The target was the jacalin-type lectin domain-containing protein from Chenopodium quinoa.

Target sequence: MQAIEKHGSFGSNSPPNWNVILEERARIKEIIIHYGFIVDSIGFLLEDSNGRTTAKLFGGRGGACSKITLKPDEYITRISGRCGIYAHSYDHVIASLRIHTNLCEGGYGPYGLEKDVRHSCSFSTPDSGGDDGTIVKIYGRHDVNYLQSIGVCFNKVM

Starting minibinder: MTPFEREMKSLARQHASYIQAIKAAKRRGKSAENKAIIKRNEKLLDEVYAKIVALAGTKGLKANPSQHLKYLQ

The two are predicted to dock like this:
């Protein structure tokens, strides 16, 4: 039996405005993150079952840019980090983010320095992967400048 | 709703409202009036956050204003 578990969204409690669906035969080839004091954006290079790729970016292009190239058998199992209020804009932001995979359990990152962030708190999703289920959706909220919330949906084998 | 949940929801609403007041004043420009509004609401925001931390602490919880508002609607 399988069940969908929603974790998050963390950060802003405003409604999500973006998502990425990771159905069977679709995968993430690359994760792109723009960040400085906080996370400006997260992006994905997605590959469908026919090998065609689509790039999506959620948030701004400010700050430094890092790319995570995932191996063919590598997939996201967990996200963790901190969120809060960015003092310069008073936007809800993801202040720091780590991306965990089955091949990098300690996580890539962190991305974002959590600088000039007020009233922050931590988040971590339960570890997923292997035969007990997979992340099937990543979602959140962004504006033109910042990633404001992030969450995942996990399809758990029960 | 428990007395704890009622009080936490009220504080979380105040926290959110002070943020919105600050953002609205920033959008209006850099007038002396708008700067005063920002400064006042920043003080109120810090004061209400301290109350949220204290209240959460009575239950061994961490303060999380956005989540407190989300789960206590």
């Amino acid at each position: 039996m399988q069940a969908i578990e929603k974790h998050g969204s963390f950060g802003s409690n405003s409604p999500p405005n973006w998502n990425v669906i990771l159905e069977e035969r679709a995968r993430i080839k690359e994760i792109i993150i723009h960040y400085g004091f906080i996370v400006d954006s997260i992006g994905f290079l997605l590959e469908d079952s026919n090998g065609r790729t689509t790039a999506k970016l959620f948030g701004g292009r400010g700050g430094a840019c890092s790319k995570i190239t995932l191996k063919p058998d590598e997939y996201i199992t967990r996200i963790s980090g901190r969120c809060g209020i960015y003092a310069h804009s008073y936007d809800h932001v993801i202040a720091s983010l780590r991306i965990h995979t089955n091949l990098c359990e300690g996580g890539y990152g962190p991305y974002g320095l959590e600088k000039d962030v007020r009233h922050s708190c931590s988040f971590s999703t339960p570890d997923s992967g292997g035969d007990d289920g997979t992340i099937v959706k990543i979602y959140g909220r962004h504006d033109v400048n910042y990633l404001q919330s992030i969450g995942v949906c996990f399809n758990k084998v029960m | 709703m428990t007395p704890f949940e009622r009080e936490m929801k009220s504080l979380a609403r105040q926290h959110a409202s002070y943020i919105q007041a600050i953002k609205a004043a920033k959008r209006r420009g850099k007038s002396a009036e708008n700067k005063a509004i920002i400064k006042r609401n920043e003080k109120l925001l810090d004061e209400v956050y301290a109350k949220i931390v204290a209240l959460a602490g009575t239950k061994g919880l961490k303060a999380n204003p956005s989540q407190h508002l989300k789960y206590l609607q």

Nothing was measured in a lab; every structure and every effect described here came from computational prediction.

The first step was A63L, in the binder's loop between helices 2 and 3, where the alanine only grazed target C121. The edit was predicted to diminish binding sharply. The leucine and binder P65 both settled against C121, and binder L69 engaged target N13, but binder S66 and Q67 lost their hydrogen bonds to target H92 and the S9 backbone. Accommodating the larger side chain probably disturbed the seating of helix 3.

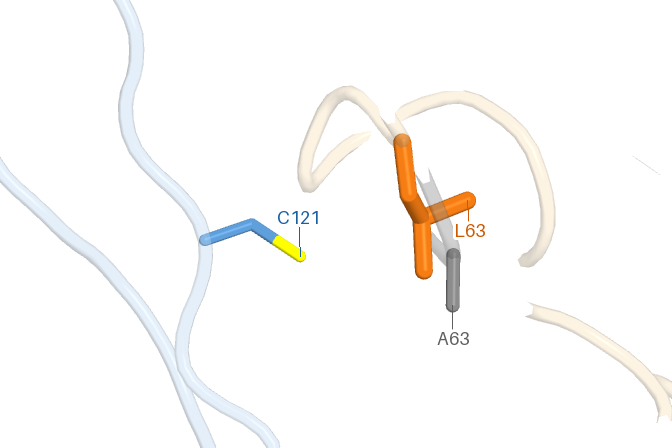
A63L beside target C121, with the old side chain in gray, the new one in orange and the target residue in blue. Each close-up shows one of several predicted models, with close polar atoms joined by dashes; the text goes by what most predictions agree on, which may be fewer bonds.

The next step combined D46N and Y49W in helix 2 with K70F in helix 3. D46 had formed a salt bridge with target R118 and a hydrogen bond to target H119, Y49 had leaned on H119, and K70 had rested on target N13. Predicted binding was greatly diminished. N46 and W49 both held on to H119, but the neutral amide gave up the salt bridge and F70 found no lasting partner. Either loss could have contributed.

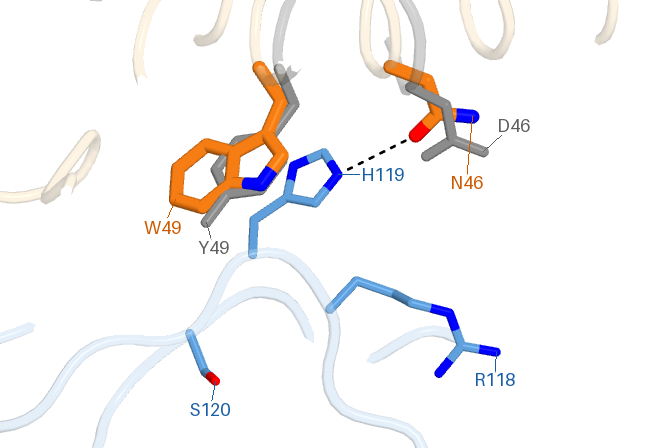
D46N and Y49W with target R118, H119 and S120.

K23D, E42Y and L69F then changed one residue in each helix. K23 and E42 had both packed against target Y90, with K23 also pairing with target D91 and E42 hydrogen-bonding to the tyrosine. L69 had merely brushed target N13. Together the edits were predicted to diminish binding severely, and the binder could no longer be placed reliably. An aspartate facing D91 would plausibly turn attraction into repulsion, though the two new aromatic rings may have mattered too.

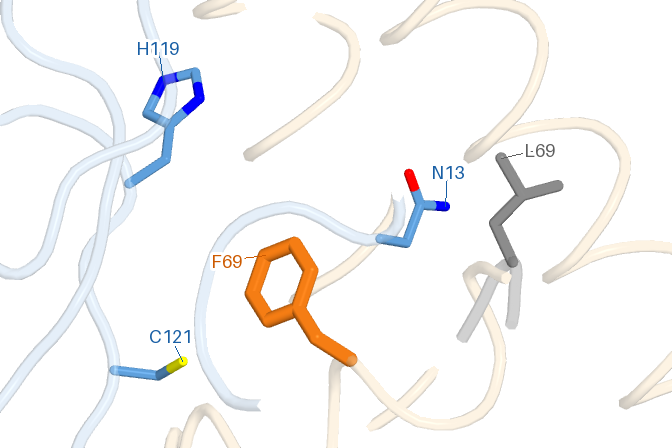
L69F with target N13, H119 and C121, the variant superimposed on the earlier design's pose.

K26L and N64M replaced a helix 1 lysine that lay against target Y90 and a loop asparagine that lay against target C121. This pair diminished predicted binding. L26 contacted target S89 instead, M64 hardly reached C121, and the hydrogen bond from binder S66 to target H92 disappeared. The more hydrophobic side chains apparently bought no better fit, although their separate effects could not be told apart.

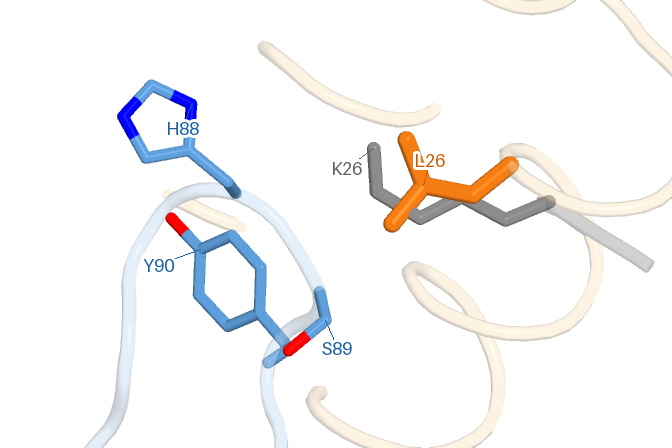
K26L near target H88, S89 and Y90.

H15F, A63S and Y71L came next. H15, in helix 1, had hydrogen-bonded to target H119, whereas loop residue A63 had only skimmed target C121 and Y71, in helix 3, had no consistent contact. The prediction was for much diminished binding, with no dependable arrangement of the complex. Phenylalanine lacks the ring nitrogens that let histidine hydrogen-bond, which made H15F a reasonable suspect among the three.

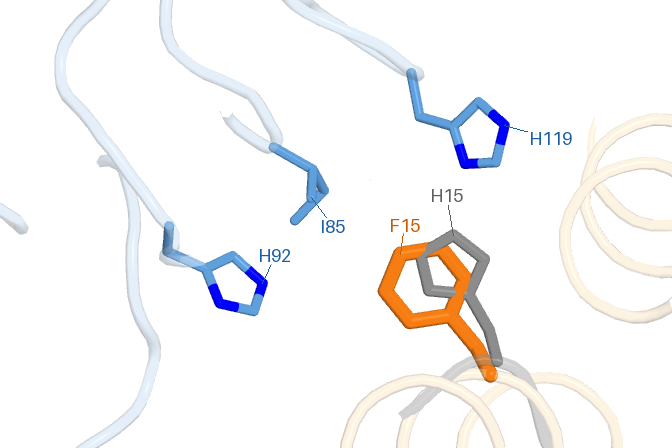
H15F with target I85, H92 and H119, the variant overlaid on the earlier design's pose.

H15S changed that same partner of target H119 on its own. It too was predicted to diminish binding greatly, again leaving the binder's position uncertain. Serine can hydrogen-bond but is much shorter, so the site seemed to need the reach or shape of histidine as well as its polarity.

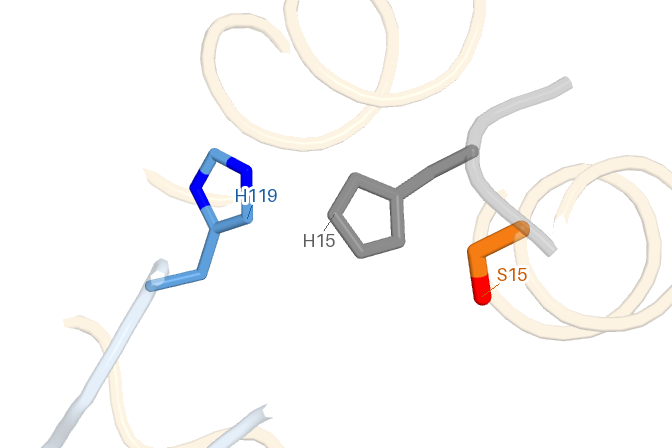
H15S beside target H119.

The following step paired I19L, at a helix 1 residue that touched target I85, with D46N, at the aspartate that held target R118 and H119. Predicted binding was essentially unchanged, and the starting sequence remained the best design so far. L19 spread across target I85, Y90 and H92, and N46 kept its bond to H119. Against that, the R118 salt bridge went, as did the contacts of binder L45, S66 and Q67 with target Y90, H92 and S9, respectively. Gains and losses may have cancelled, and the salt bridge looked dispensable in at least this setting.

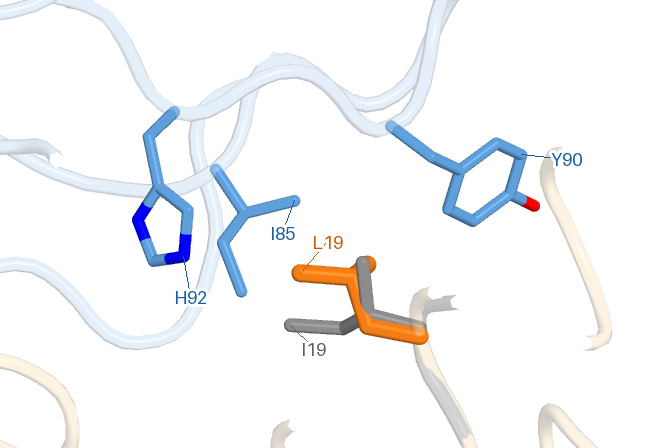
I19L among target I85, Y90 and H92.

I19F, K23M and E42W altered the residue on target I85 and two that packed on target Y90, including the lysine paired with target D91. Modelled binding was strongly diminished, and no trustworthy pose emerged. Methionine could not keep the salt bridge, and two large rings may have crowded the space around Y90, but no single edit could be blamed.

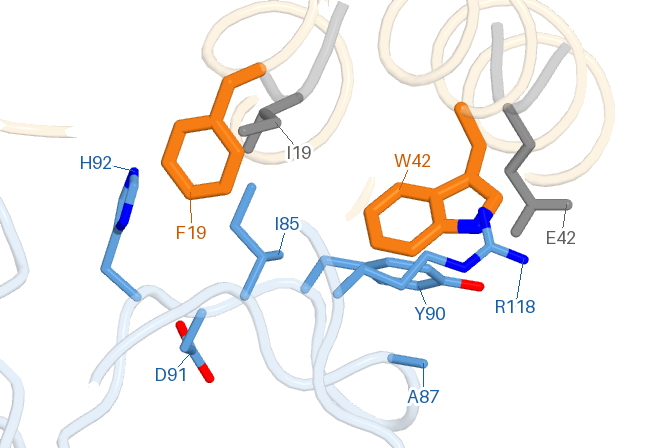
I19F and E42W with target I85, A87, Y90, D91, H92 and R118.

K23L and N64E replaced the lysine that met target Y90 and D91 and the loop asparagine on target C121. These edits were predicted to diminish binding by a wide margin. The placement was too uncertain to read contacts from. Every replacement of K23 had now fared badly, consistent with a need for positive charge opposite D91, although each had come with other edits.

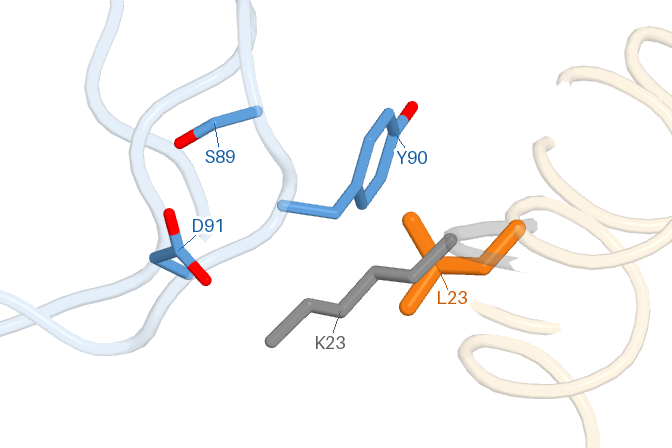
K23L near target S89, Y90 and D91.

In helix 3, Q67T replaced a glutamine that hydrogen-bonded to the backbone of target S9. The edit was predicted to diminish binding. T67 made no persistent contact, and neighbouring S66 lost its bond to target H92. The short, branched threonine probably could not span the gap that glutamine had bridged.

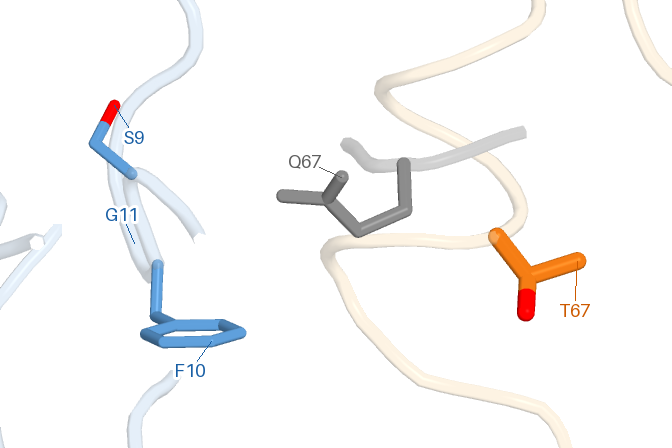
Q67T with target S9, F10 and G11.

K62E reversed the charge of a loop residue that had no regular contact with the target. It was predicted to boost binding, and this variant became the best design so far. The glutamate formed a salt bridge with target R82, lay against target C121, and hydrogen-bonded to both the backbone and the side chain of target S122. An arginine, a backbone amide and a hydroxyl all suit a carboxylate, which likely explained why glutamate engaged where lysine had not.

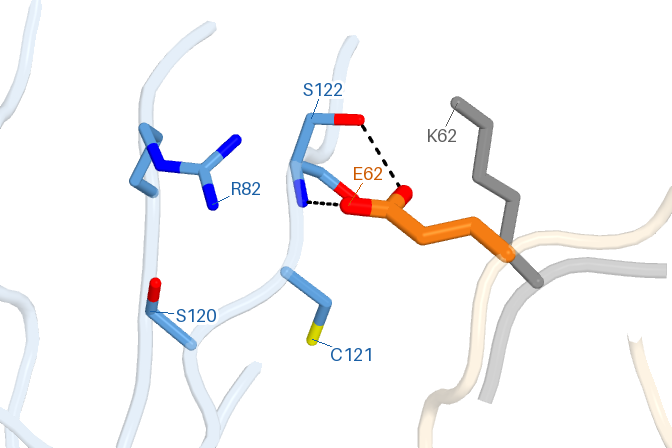
K62E with target R82, S120, C121 and S122.

From that design, E62S exchanged the glutamate on target R82, C121 and S122 for a small neutral residue. Predicted binding diminished steeply. S62 held none of those contacts, and binder Q67 let go of target S9, although binder H15 picked up packing on target I85. A hydroxyl seemed a poor substitute for the glutamate's length and charge, and E62 stayed.

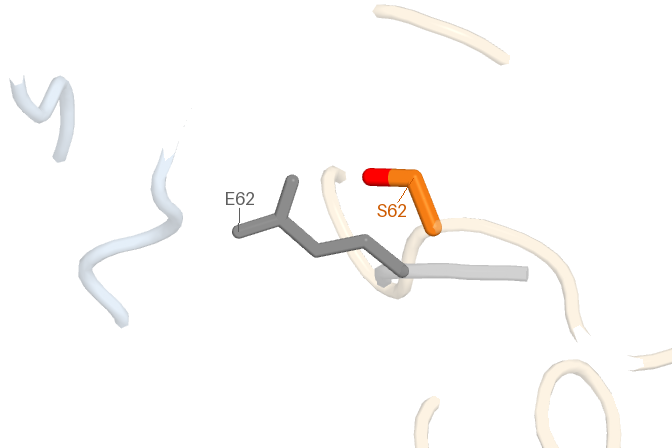
E62S, with the old binder superimposed on the new pose and no target residue near enough to draw.

K9V, K26M and N64D followed. In helix 1, K9 had no stable contact and K26 rested on target Y90, while N64 sat on target C121 in the loop. The combination boosted predicted binding, and all three edits were carried forward. V9 still did not engage the target, M26 moved to target S89 and D64 stayed on C121, while binder K70 lost a hydrogen bond to target S9 and its packing on target N13. These contacts did not explain the gain. Each edit made the binder less positive, which might have helped near target R82 and R118.

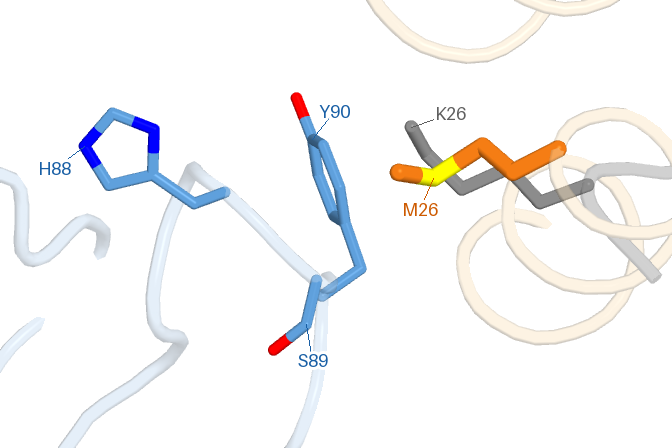
K26M near target H88, S89 and Y90.

Y49W was then tried with S66P. Y49 had packed against target H119, and S66, near the start of helix 3, had hydrogen-bonded to target H92 and, through its backbone, to target N13. A boost in binding was predicted, and both edits joined the best design so far. W49 remained on H119, while P66 kept the backbone bond and traded the bond to H92 for packing on both N13 and H92. Proline often suits the first turn of a helix and may have steadied it, though the credit could not be divided. The result also suggested that tryptophan alone had not caused the earlier setback with D46N and K70F.

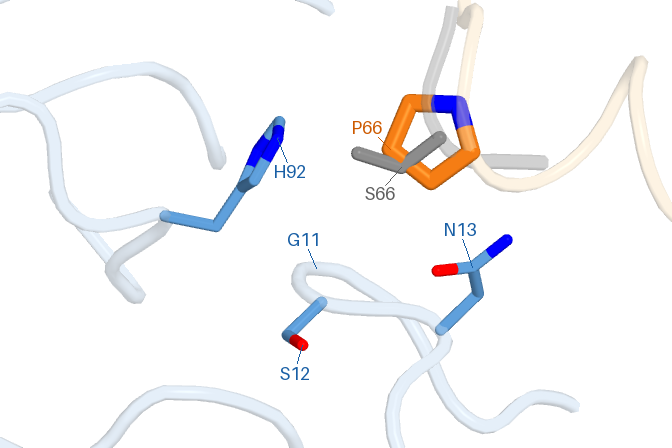
S66P with target G11, S12, N13 and H92.

L69E put a charge on helix 3 where leucine had made only glancing contact with target N13. Binding was predicted to be heavily diminished. E69 found no steady partner, binder P66 lost its packing on target N13 and H92, and binder E62 lost its packing on target S122, while binder Q67 came to rest on N13. The leucine may have mattered indirectly, by supporting the helix and the adjoining loop.

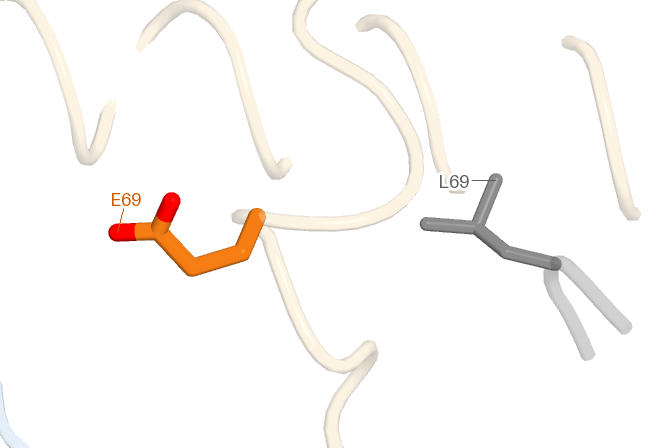
L69E, with the old binder overlaid on the new pose and no target residue within drawing range.

E62G removed the loop side chain that, in the best design so far, packed on target C121 and S122 and hydrogen-bonded to the latter. This greatly diminished predicted binding. G62 had no lasting contact and the binder shifted, losing the packing of P66 and the bond from Q67 to target S9. New contacts from binder W49, D64 and Q67 to target C121, R82 and F10, respectively, did not compensate. As with serine, the likely cause was the loss of the glutamate's hold on S122, perhaps compounded by glycine's flexibility.

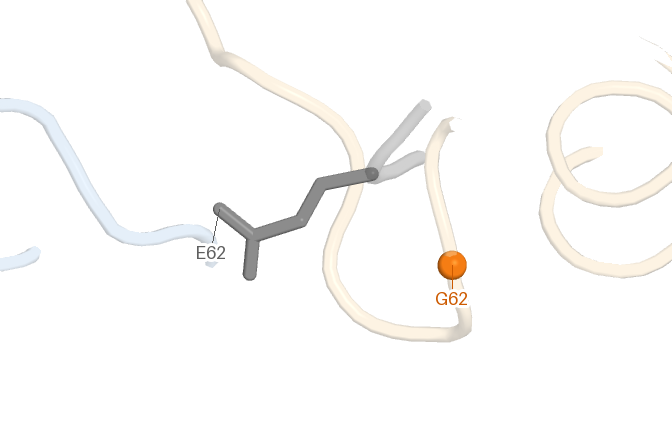
E62G, with the old binder placed on the new pose and no target residue close enough to show.

The best design overall carried K9V, K26M, Y49W, K62E, N64D and S66P, which together were predicted to boost binding greatly over the start.

Final sequence: MTPFEREMVSLARQHASYIQAIKAAMRRGKSAENKAIIKRNEKLLDEVWAKIVALAGTKGLEADPPQHLKYLQ

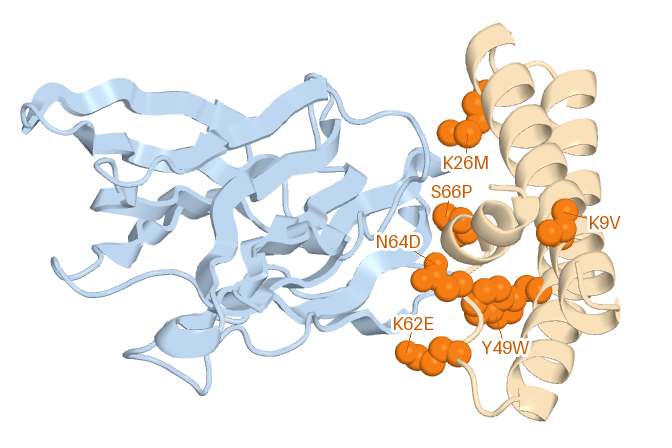
The whole final complex, with the target in pale blue, the binder in pale orange and the side chains that differ from the start as orange spheres.

Taken together, the predictions favored a glutamate at binder position 62, reaching target C121 and S122. Its hydrogen bonds to S122 persisted in the final design, whereas its salt bridge to R82 did not. Single edits also supported histidine at 15 for target H119, glutamine at 67 for the target S9 backbone, and leucine over an acid at 69. Target Y90 was surrounded by binder I22, K23, E42 and L45, with the lysine's positive charge facing target D91. An aliphatic residue at 19 covered target I85, while a hydrogen-bonding side chain at 46 and an aromatic ring at 49 met target H119. Binder V9, M26, W49, D64 and P66 were favored in combination, without evidence for any one alone.

The predictions argued against shortening the polar side chains at binder positions 15, 62 and 67, placing a bulky leucine at 63, or putting negative charge at 69. Less certainly, since the edits came in groups, they also disfavored removing the charge at 23 and introducing aromatic rings at 19, 42 or 70.